Researcher: Two sequences to start from. The target is a bacterial restriction endonuclease, possibly only one domain of it, and the binder is a nanobody.
Target sequence: MNIADRSLALVDLALRRRFAFVGLEPRLGQVWRDWVVKECAVHPGLVADIERRIAELNDQIAADARLGKQFRIGHSYVTPAHRLEAGDTKKWFLQVVETEIGPLLDEYWFDAPDEAQKAIARLTQGW
Starting nanobody sequence: EVQLVESGGGLVQAGGSLRLSCVASGITISNRLMAWYRQPPGNERDWVATIDGDRTYYADSVKGRFTVSRDNAKNTLYLQMNSLEPEDTATYYCWDTDEQIWGQGTLVTVSS

Modelled complex:
């Protein structure tokens, strides 16, 4: 694989990350926390814990020489596509990890499956 | 039938303290995600504090002044409110995630 083919593969992997809403691209932080609580019914007591778990994962991704900051998990992965039913915050987050973030981490660390599994386990620890 | 019954509200001077209670019946509250909300007069219901297992979470406006806790033996959720301000005036509600139910509320009035 030449350098151009590798660059296209990395661009394709980056494009698989979900984008924020068109015209509004919230990032983690107070604005994102307020928005997901008000508009998506994410439980306000749990939103800070979700933010911390994703921030810790992103620190690991950013420090990985093969990945770097451009491969960090965008806030769109933890912004529900629709308003949740009351009480569904944990169920929703666990489903996102199982069906979206986890498979992405398996791709990121395809040659280190133990690292991917440890990162997935940390995202859901205690929930 | 599952019920949550709040009590302990009343009139208090600014700087004072109150302890709210939420007695549950029909469920066992240990380890459940439960929360306190408040509704100031003429405003929407705002989140105050959450307890989930042994983890506690607080809205910025009450952090350091309010403490949520539970007594499993009494099947009761508590909210200890210290250093009360007039802006804390509201009807306070207990909420349970699993049953998605509210109590009737207890009024707290903080006078200056």
């Amino acid at each position: 694989m030449n350098i151009a083919d590798r660059s296209l593969a990395l661009v394709d992997l980056a494009l698989r990350r979900r984008f924020a809403f068109v015209g509004l691209e919230p990032r983690l932080g107070q604005v994102w926390r307020d928005w997901v609580v008000k508009e998506c019914a994410v439980h306000p007591g749990l939103v800070a814990d979700i933010e911390r778990r994703i921030a810790e994962l992103n620190d690991q991704i950013a420090a990985d020489a093969r990945l770097g900051k451009q491969f960090r998990i965008g806030h769109s992965y933890v912004t529900p596509a629709h308003r949740l039913e009351a009480g569904d915050t944990k169920k929703w987050f666990l489903q996102v990890v199982e069906t979206e973030i986890g498979p992405l981490l398996d791709e990121y660390w395809f040659d280190a499956p133990d690292e991917a599994q440890k990162a997935i386990a940390r995202l859901t620890q205690g929930w | 039938e599952v019920q949550l019954v709040e009590s302990g509200g009343g009139l208090v001077q600014a700087g004072g303290s109150l302890r709210l209670s939420c007695v549950a019946s029909g469920i066992t509250i240990s380890n459940r995600l439960m929360a306190w909300y408040r509704q100031p007069p003429g405003n929407e219901r705002d989140w105050v504090a959450t307890i989930d297992g042994d983890r506690t979470y607080y809205a910025d406006s009450v952090k350091g002044r309010f403490t949520v806790s539970r007594d499993n033996a009494k099947n009761t959720l508590y909210l200890q409110m210290n250093s009360l301000e007039p802006e804390d005036t509201a009807t306070y509600y207990c909420w349970d995630t699993d049953e998605q139910i509210w109590g009737q509320g207890t009024l707290v009035t903080v006078s200056s």
Where on the target does the nanobody sit, and how far can we trust the answers?

Modeller: It sits on a patch built from helix residues P44, G45, L46, D49, R53 and K90, and loop residues H43, A86, G87, G126 and W127. That mixes greasy surface, both kinds of charge, and glycines with no side chain of their own. Residues are numbered straight along each chain, not by an antibody scheme. Structures and outcomes alike are computed from predicted interfaces; nobody has measured any binding here. The starting design is the first parent sequence, and a variant replaces it only if it is predicted to bind better.

Researcher: Begin with L33Y+D52L, one mutation in CDR1 and one in CDR2. Better binder, worse binder, or equivalent?

Modeller: Worse binder, by a large predicted margin, so the parent sequence stays. In the parent, the binder's L33 rests against the target's H43 and L46, while D52 forms a salt bridge with K90. The variant has no pose reliable enough to show what Y33 or L52 would do. A likely factor is that leucine has no charge to offer K90, but the bulkier Y33 arrives at the same time, so the blame can't be divided.

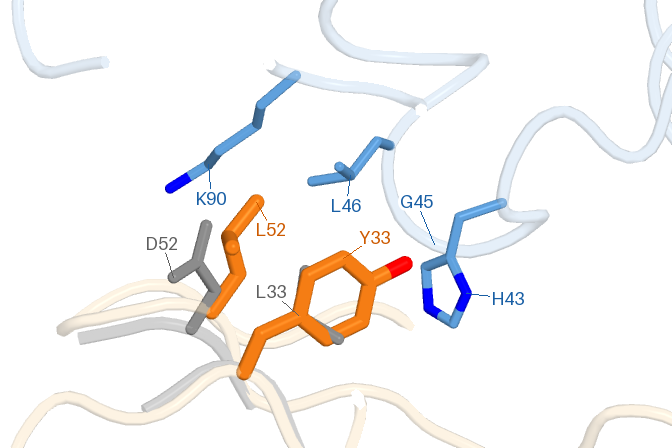
L33Y+D52L on the binder near target residues H43, G45, L46 and K90, with the old side chains in gray, the new ones in orange and the target in blue. Here and below, any dashes link polar atoms that lie close in one sampled model; only those that persist from model to model count as bonds in the text.

Researcher: Now Y57A, a single mutation in CDR2. How should it be ranked against the parent sequence?

Modeller: Far below it, according to the prediction, and the parent sequence is unchanged. Y57 does a lot in the parent: it lies against G45, L46 and D49 of the target and also hydrogen-bonds to D49. Alanine keeps only a methyl group, so it can supply neither the ring nor the hydrogen bond. That probably explains the drop, though with no dependable pose for the variant, the lost contacts are inferred and not seen.

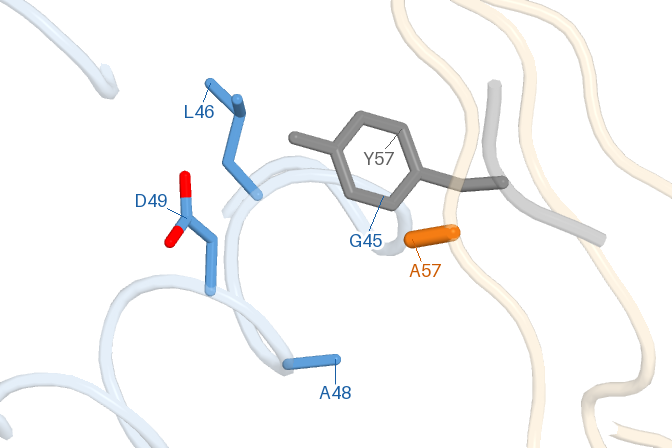
Y57A beside target residues G45, L46, A48 and D49.

Researcher: Staying in CDR2, if we introduced T50N+D52Y, should we expect the binder to improve?

Modeller: No, expect a steep decline; the parent sequence carries on. T50 hydrogen-bonds to the target's H43, and D52 holds its salt bridge to K90. Asparagine is still polar, so N50 could in principle hydrogen-bond too. Y52, however, has no negative charge to pair with K90, which may be the larger problem. The two mutations came together and the model finds no convincing pose, so that remains a guess.

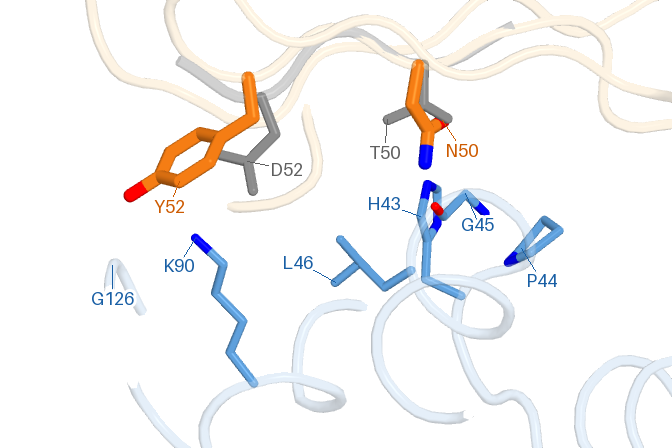
T50N+D52Y, laid onto the earlier pose, with target residues H43, P44, G45, L46, K90 and G126.

Researcher: Back to position 57 with Y57T. Does it undermine what the parent sequence already does well against the target?

Modeller: Yes, it is predicted to undermine it badly, and the parent sequence is kept. Threonine has a hydroxyl, as tyrosine does, but on a much shorter side chain with no aromatic ring. The parent's Y57 covers G45, L46 and D49 as well as hydrogen-bonding to D49. A plausible reading is that a hydroxyl without the ring is not enough here, though no trustworthy variant pose exists to confirm it.

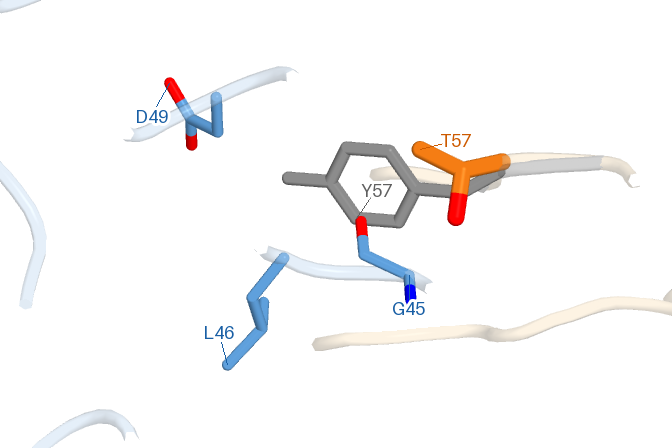
Y57T, laid onto the earlier pose, with target residues G45, L46 and D49.

Researcher: What about keeping the ring and dropping the hydroxyl, with a neighbour changed as well: R55Q+Y57F, both in CDR2. Can that variant out-bind the parent sequence?

Modeller: No, it falls far short in the prediction, leaving the parent sequence in place. F57 could still cover G45 and L46, but it has no hydroxyl to hydrogen-bond to D49. R55, for its part, only grazes D49, G126 and W127 in the parent, and glutamine removes its positive charge. Losing the hydroxyl may matter, but this pair can't separate that from the change at 55, and the variant's own contacts can't be read.

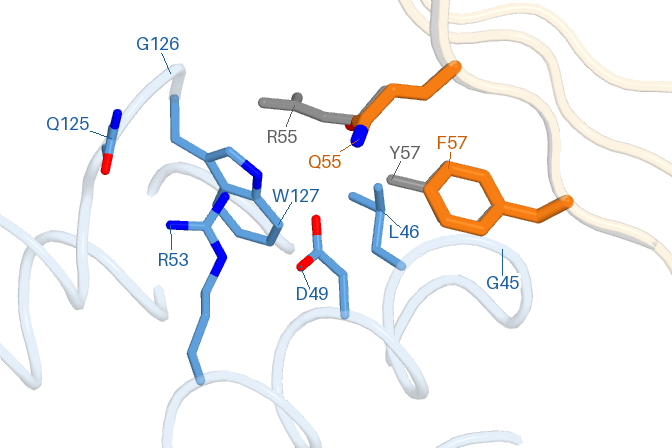
R55Q+Y57F, laid onto the earlier pose, with target residues D49, G45, L46, R53, Q125, G126 and W127.

Researcher: Next, R55H+Q100F, which joins CDR2 to CDR3. Better, worse, or equivalent?

Modeller: Worse, and by a wide predicted margin; the parent sequence holds. Q100 lies against the target's A86 in the parent, and R55 makes its light contact with D49, G126 and W127. Phenylalanine is larger and greasier than glutamine, so it may not suit the space beside A86. Histidine is also shorter than arginine and less reliably charged. Either change could be responsible, and there is no solid pose to decide between them.

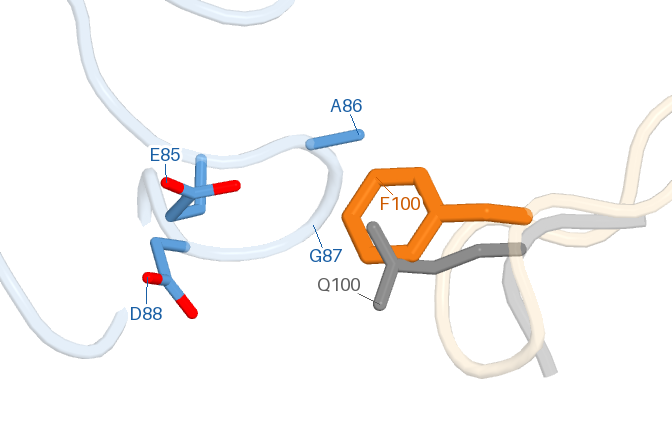
Q100F, laid onto the earlier pose, with target residues E85, A86, G87 and D88.

Researcher: Y57H keeps a ring that can also hydrogen-bond. Where does it rank against the parent sequence?

Modeller: Well below, on the predicted ranking, so nothing is carried forward. Histidine looks like a compromise, but its ring is smaller and more polar than tyrosine's. Y57 uses a large aromatic face against G45, L46 and D49 and also reaches D49 with a hydrogen bond. Histidine probably doesn't replace that combination, although the model gives no clear placement for H57.

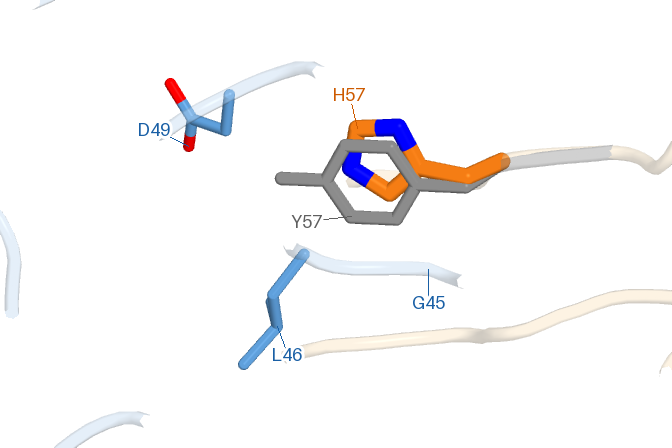
Y57H, laid onto the earlier pose, with target residues G45, L46 and D49.

Researcher: If we introduced R55S+Q100L, should we expect improvement?

Modeller: No, a large decline is expected, and the parent sequence remains. Leucine is close to glutamine in size but can't hydrogen-bond, while serine cuts R55 down to a short, uncharged side chain. In the parent, Q100 touches A86 and R55 lightly meets D49, G126 and W127. Those contacts look modest for so large a drop, so they don't fully explain it, and the pair leaves the cause open.

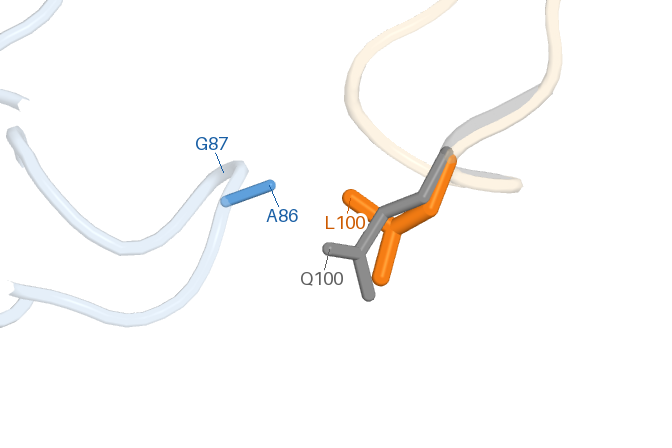
Q100L, laid onto the earlier pose, with target residues A86 and G87.

Researcher: L33G+D52G strips two side chains at once. Does that undermine what the parent sequence does well?

Modeller: Yes, severely, by the prediction; the parent sequence is retained. Glycine has no side chain, so it can't replace L33's greasy contact with H43 and L46 or D52's salt bridge to K90. Losing both would plausibly weaken the interface, and no believable pose emerges for the variant. How much each position contributes can't be told from this test.

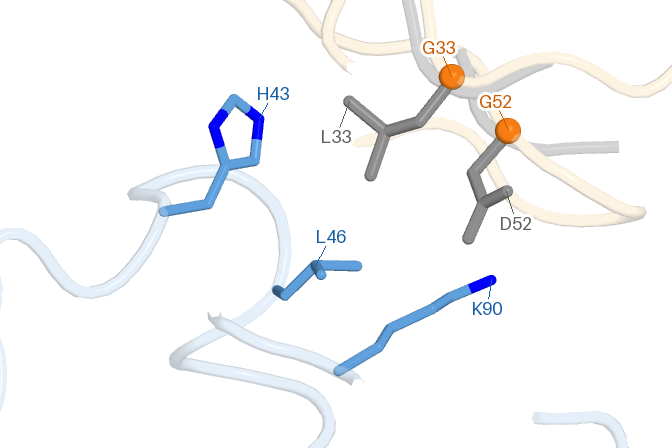
L33G+D52G, laid onto the earlier pose, with target residues H43, L46 and K90.

Researcher: Then take D52G alone. Can it out-bind the parent sequence?

Modeller: No, it is predicted to fall far short, and the parent sequence stands. This is the informative test, because L33 is untouched. Removing the acid at 52 is enough by itself for a large predicted loss. The likely reason is that K90's positive charge loses its partner. As before, the variant gives no firm pose to examine.

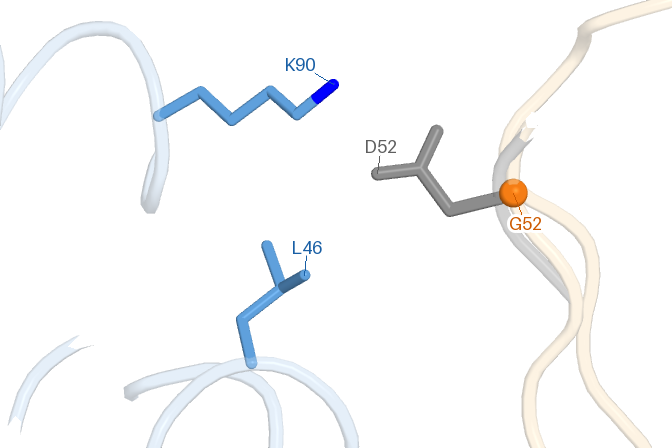
D52G, laid onto the earlier pose, with target residues L46 and K90.

Researcher: Another CDR2 pair, R55N+Y57V. Better, worse, or equivalent?

Modeller: Worse, again by a large predicted margin, with no change of parent sequence. Valine is greasy, so it might keep some contact with L46, but it is small, has no ring and can't hydrogen-bond to D49 as Y57 does. R55N also trades a long charged side chain for a short neutral one. The loss at 57 fits what Y57A and Y57T showed on their own, but the share due to R55N is unknown, and the pose is too uncertain to help.

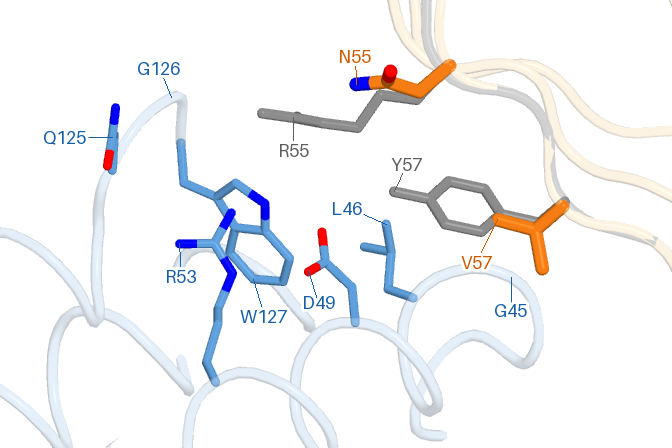
R55N+Y57V, laid onto the earlier pose, with target residues G45, L46, D49, R53, Q125, G126 and W127.

Researcher: T50S+T97I pairs a small change in CDR2 with a greasier residue in CDR3. How does it rank?

Modeller: Far below the parent sequence, as predicted, so that sequence is kept. Serine retains the hydroxyl that T50 has, which could still serve H43. T97 rests against the target's G87, and isoleucine replaces its polar group with a bulkier greasy one. That swap may be the more harmful, but the mutations weren't tested apart, and no credible pose shows either new residue.

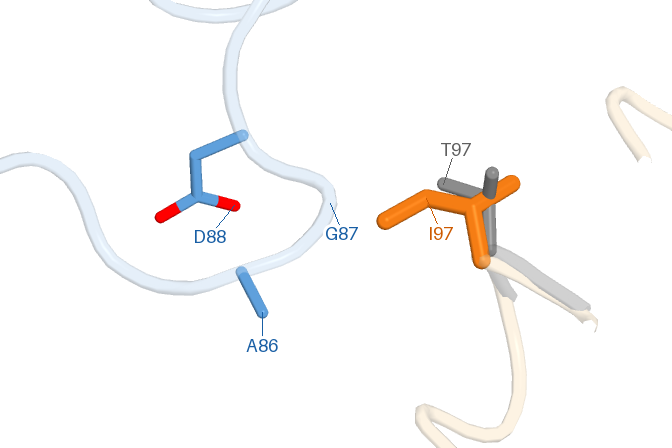
T97I, laid onto the earlier pose, with target residues A86, G87 and D88.

Researcher: If we introduced L33Y+R55S, should the binder improve?

Modeller: No, expect a marked decline; the parent sequence is still the starting design. Tyrosine is larger than leucine and adds a hydroxyl where L33 sits against H43 and L46, so it may fit poorly. R55S removes a positive charge as well. Both mutations have now appeared in other failing pairs, but neither has been tested alone, and the model again can't settle on a pose.

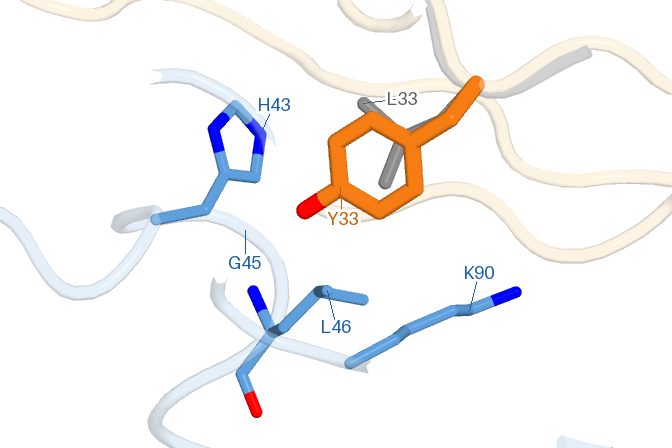
L33Y, laid onto the earlier pose, with target residues H43, G45, L46 and K90.

Researcher: T28D+Q100N puts one mutation in CDR1 and one in CDR3. Does it undermine what the parent sequence already does?

Modeller: No, it builds on it: the variant is predicted to bind better and becomes the new parent sequence. The contacts don't really say why. Position 28 has no steady contact with the target before or after, and N100 rests against A86 just as Q100 did. Asparagine is a shorter relative of glutamine with the same polar group, so that contact at least survives. Which mutation brings the gain is unresolved.

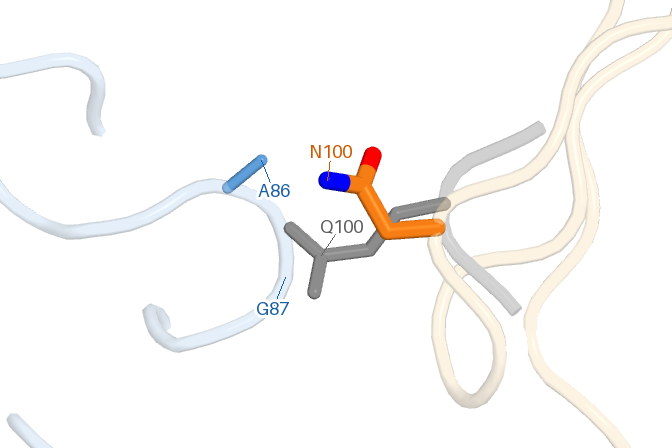
Q100N with target residues A86 and G87.

Researcher: On that new parent sequence, can R55Y out-bind it?

Modeller: No, it falls far short in the prediction, and the T28D+Q100N sequence stays. In this parent, R55's side chain hydrogen-bonds to the backbone of G126, despite sitting near the like-charged K90. With tyrosine, the whole predicted pose changes: Y55 now lies against the target's R52 and hydrogen-bonds to E56. So new contacts do form, but elsewhere, and the loss probably reflects giving up the original arrangement.

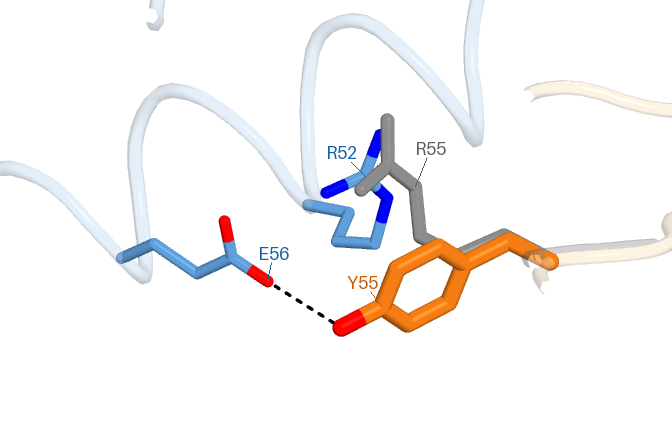
R55Y with target residues R52 and E56, the old binder laid onto the new pose.

Researcher: T97N changes CDR3 alone. Better, worse, or equivalent?

Modeller: Better binder, on the prediction, so T97N joins T28D and Q100N in the parent sequence. T97 only brushed G87 in the previous parent. N97 rests against G87 and its side chain hydrogen-bonds to that residue's backbone. Asparagine's polar amide plausibly suits a glycine, which offers backbone but no side chain. Elsewhere, L33 gains contact with K90, and Y37 in the framework gains a hydrogen bond to H43. Since this is a single mutation, the gain can be assigned to it.

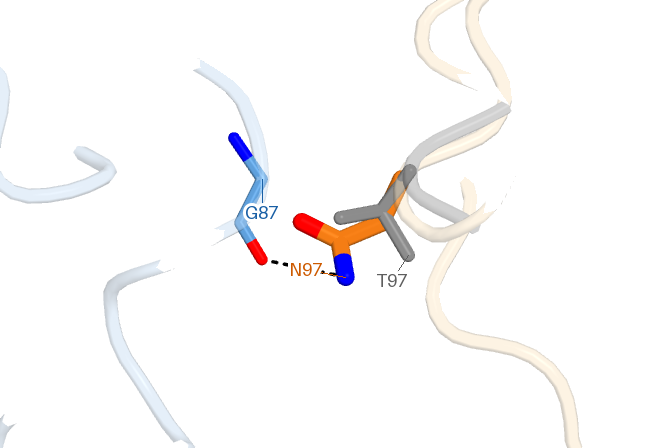
T97N with target residue G87.

Researcher: How should R55K+N97S be ranked against this updated parent sequence?

Modeller: Below it, by a plain predicted margin, so both mutations are dropped. Lysine keeps the positive charge, but K55 loses R55's hydrogen bond to the backbone of G126 and still sits near the like-charged R53. S97 merely skims G87, without N97's hydrogen bond. L33's contact with K90 and Y57's packing against D49 go too. Weaker hold at both mutated positions is a reasonable explanation, but the split between them is unknown.

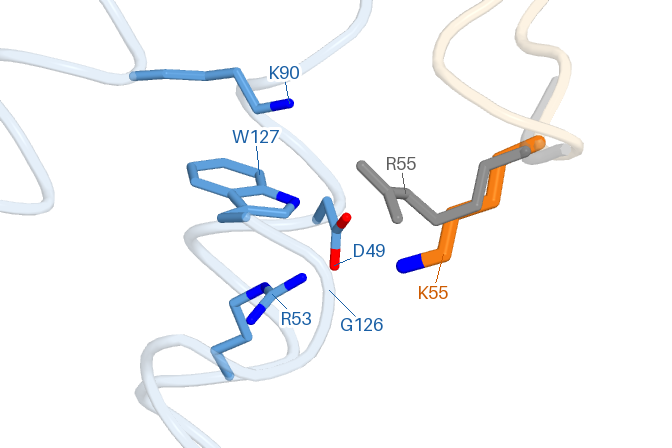
R55K with target residues D49, R53, K90, G126 and W127.

Researcher: If we introduced A35I+Y57F, should we expect improvement?

Modeller: No, a large decline is predicted, and the parent sequence is unchanged. A35, in CDR1, makes only slight contact with H43, and isoleucine is considerably bulkier. F57 keeps the ring but gives up the hydroxyl that lets Y57 hydrogen-bond to D49. Phenylalanine has now done badly at 57 with two different partners, which hints that the hydroxyl counts, without proving it. No usable pose is available for this variant.

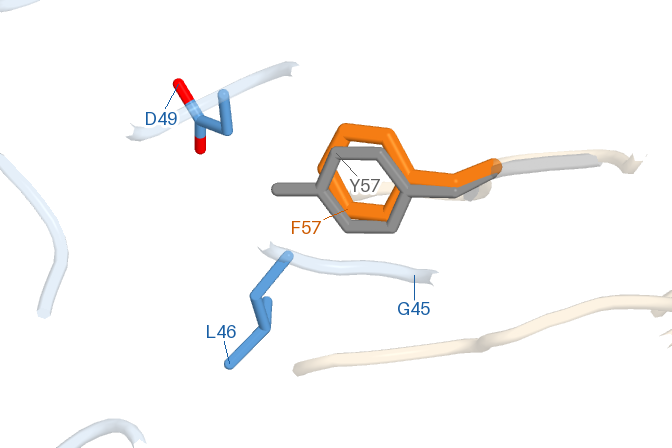
Y57F, laid onto the earlier pose, with target residues G45, L46 and D49.

Researcher: And R55D+N97V: does it undermine what the parent sequence does well?

Modeller: Yes, heavily, by the prediction, and the parent sequence is kept. Aspartate reverses the charge at 55, which might seem attractive near R53 and K90, but it is much shorter than arginine and may not reach G126. Valine can't make the hydrogen bond that N97's side chain gives to the backbone of G87. Either loss could contribute; the pair doesn't separate them, and the variant's pose isn't dependable.

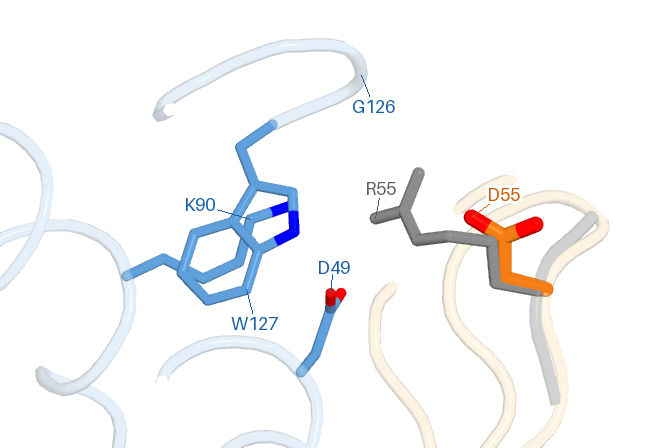
R55D, laid onto the earlier pose, with target residues D49, K90, G126 and W127.

Researcher: Which sequence does that leave as the overall best?

Modeller: The one carrying T28D, T97N and Q100N. It is predicted to bind far better than the starting design, though the modelled interface earns only moderate confidence.
Final nanobody sequence: EVQLVESGGGLVQAGGSLRLSCVASGIDISNRLMAWYRQPPGNERDWVATIDGDRTYYADSVKGRFTVSRDNAKNTLYLQMNSLEPEDTATYYCWDNDENIWGQGTLVTVSS

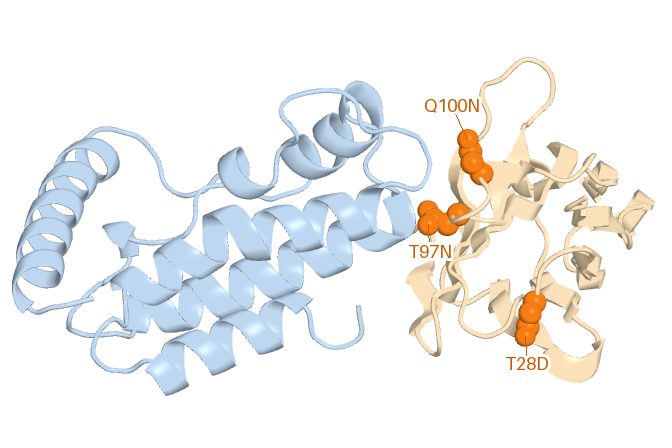
The whole final complex, with the target in pale blue, the binder in pale orange and the side chains that differ from the start as orange spheres.

Researcher: So what does this target want from a binder?

Modeller: The predictions favor a large aromatic residue with a hydroxyl at 57, to cover G45 and L46 and hydrogen-bond to D49. Alanine, threonine and histidine each fail there alone; phenylalanine and valine fail in company. Position 52 wants an acid to pair with K90: glycine alone is costly, and leucine and tyrosine fare no better in pairs.

At 97, asparagine is favored because its side chain can hydrogen-bond to the backbone of G87. Serine, valine and isoleucine all appear in losing pairs, so avoiding them is sensible but less certain. At 55, arginine is worth keeping for its bond to the backbone of G126, even with positive charges nearby. Tyrosine alone shifts the pose, and every other replacement sits in a losing pair.

The rest is more tentative. L33 seems to suit a medium-sized greasy residue against L46, and T50 a small hydroxyl-bearing one near H43, but neither was varied alone. At 100, asparagine keeps the contact with A86 and came with a gain shared with T28D, whereas phenylalanine and leucine came with losses. W47 against P44 and G45, and W95 against H43 and G87, also help form the modelled interface, but they were never changed, so their importance is untested. Overall, the predictions favor protecting the 52 and 57 anchors and looking for gains in CDR3, with small polar side chains that can reach the target's backbone.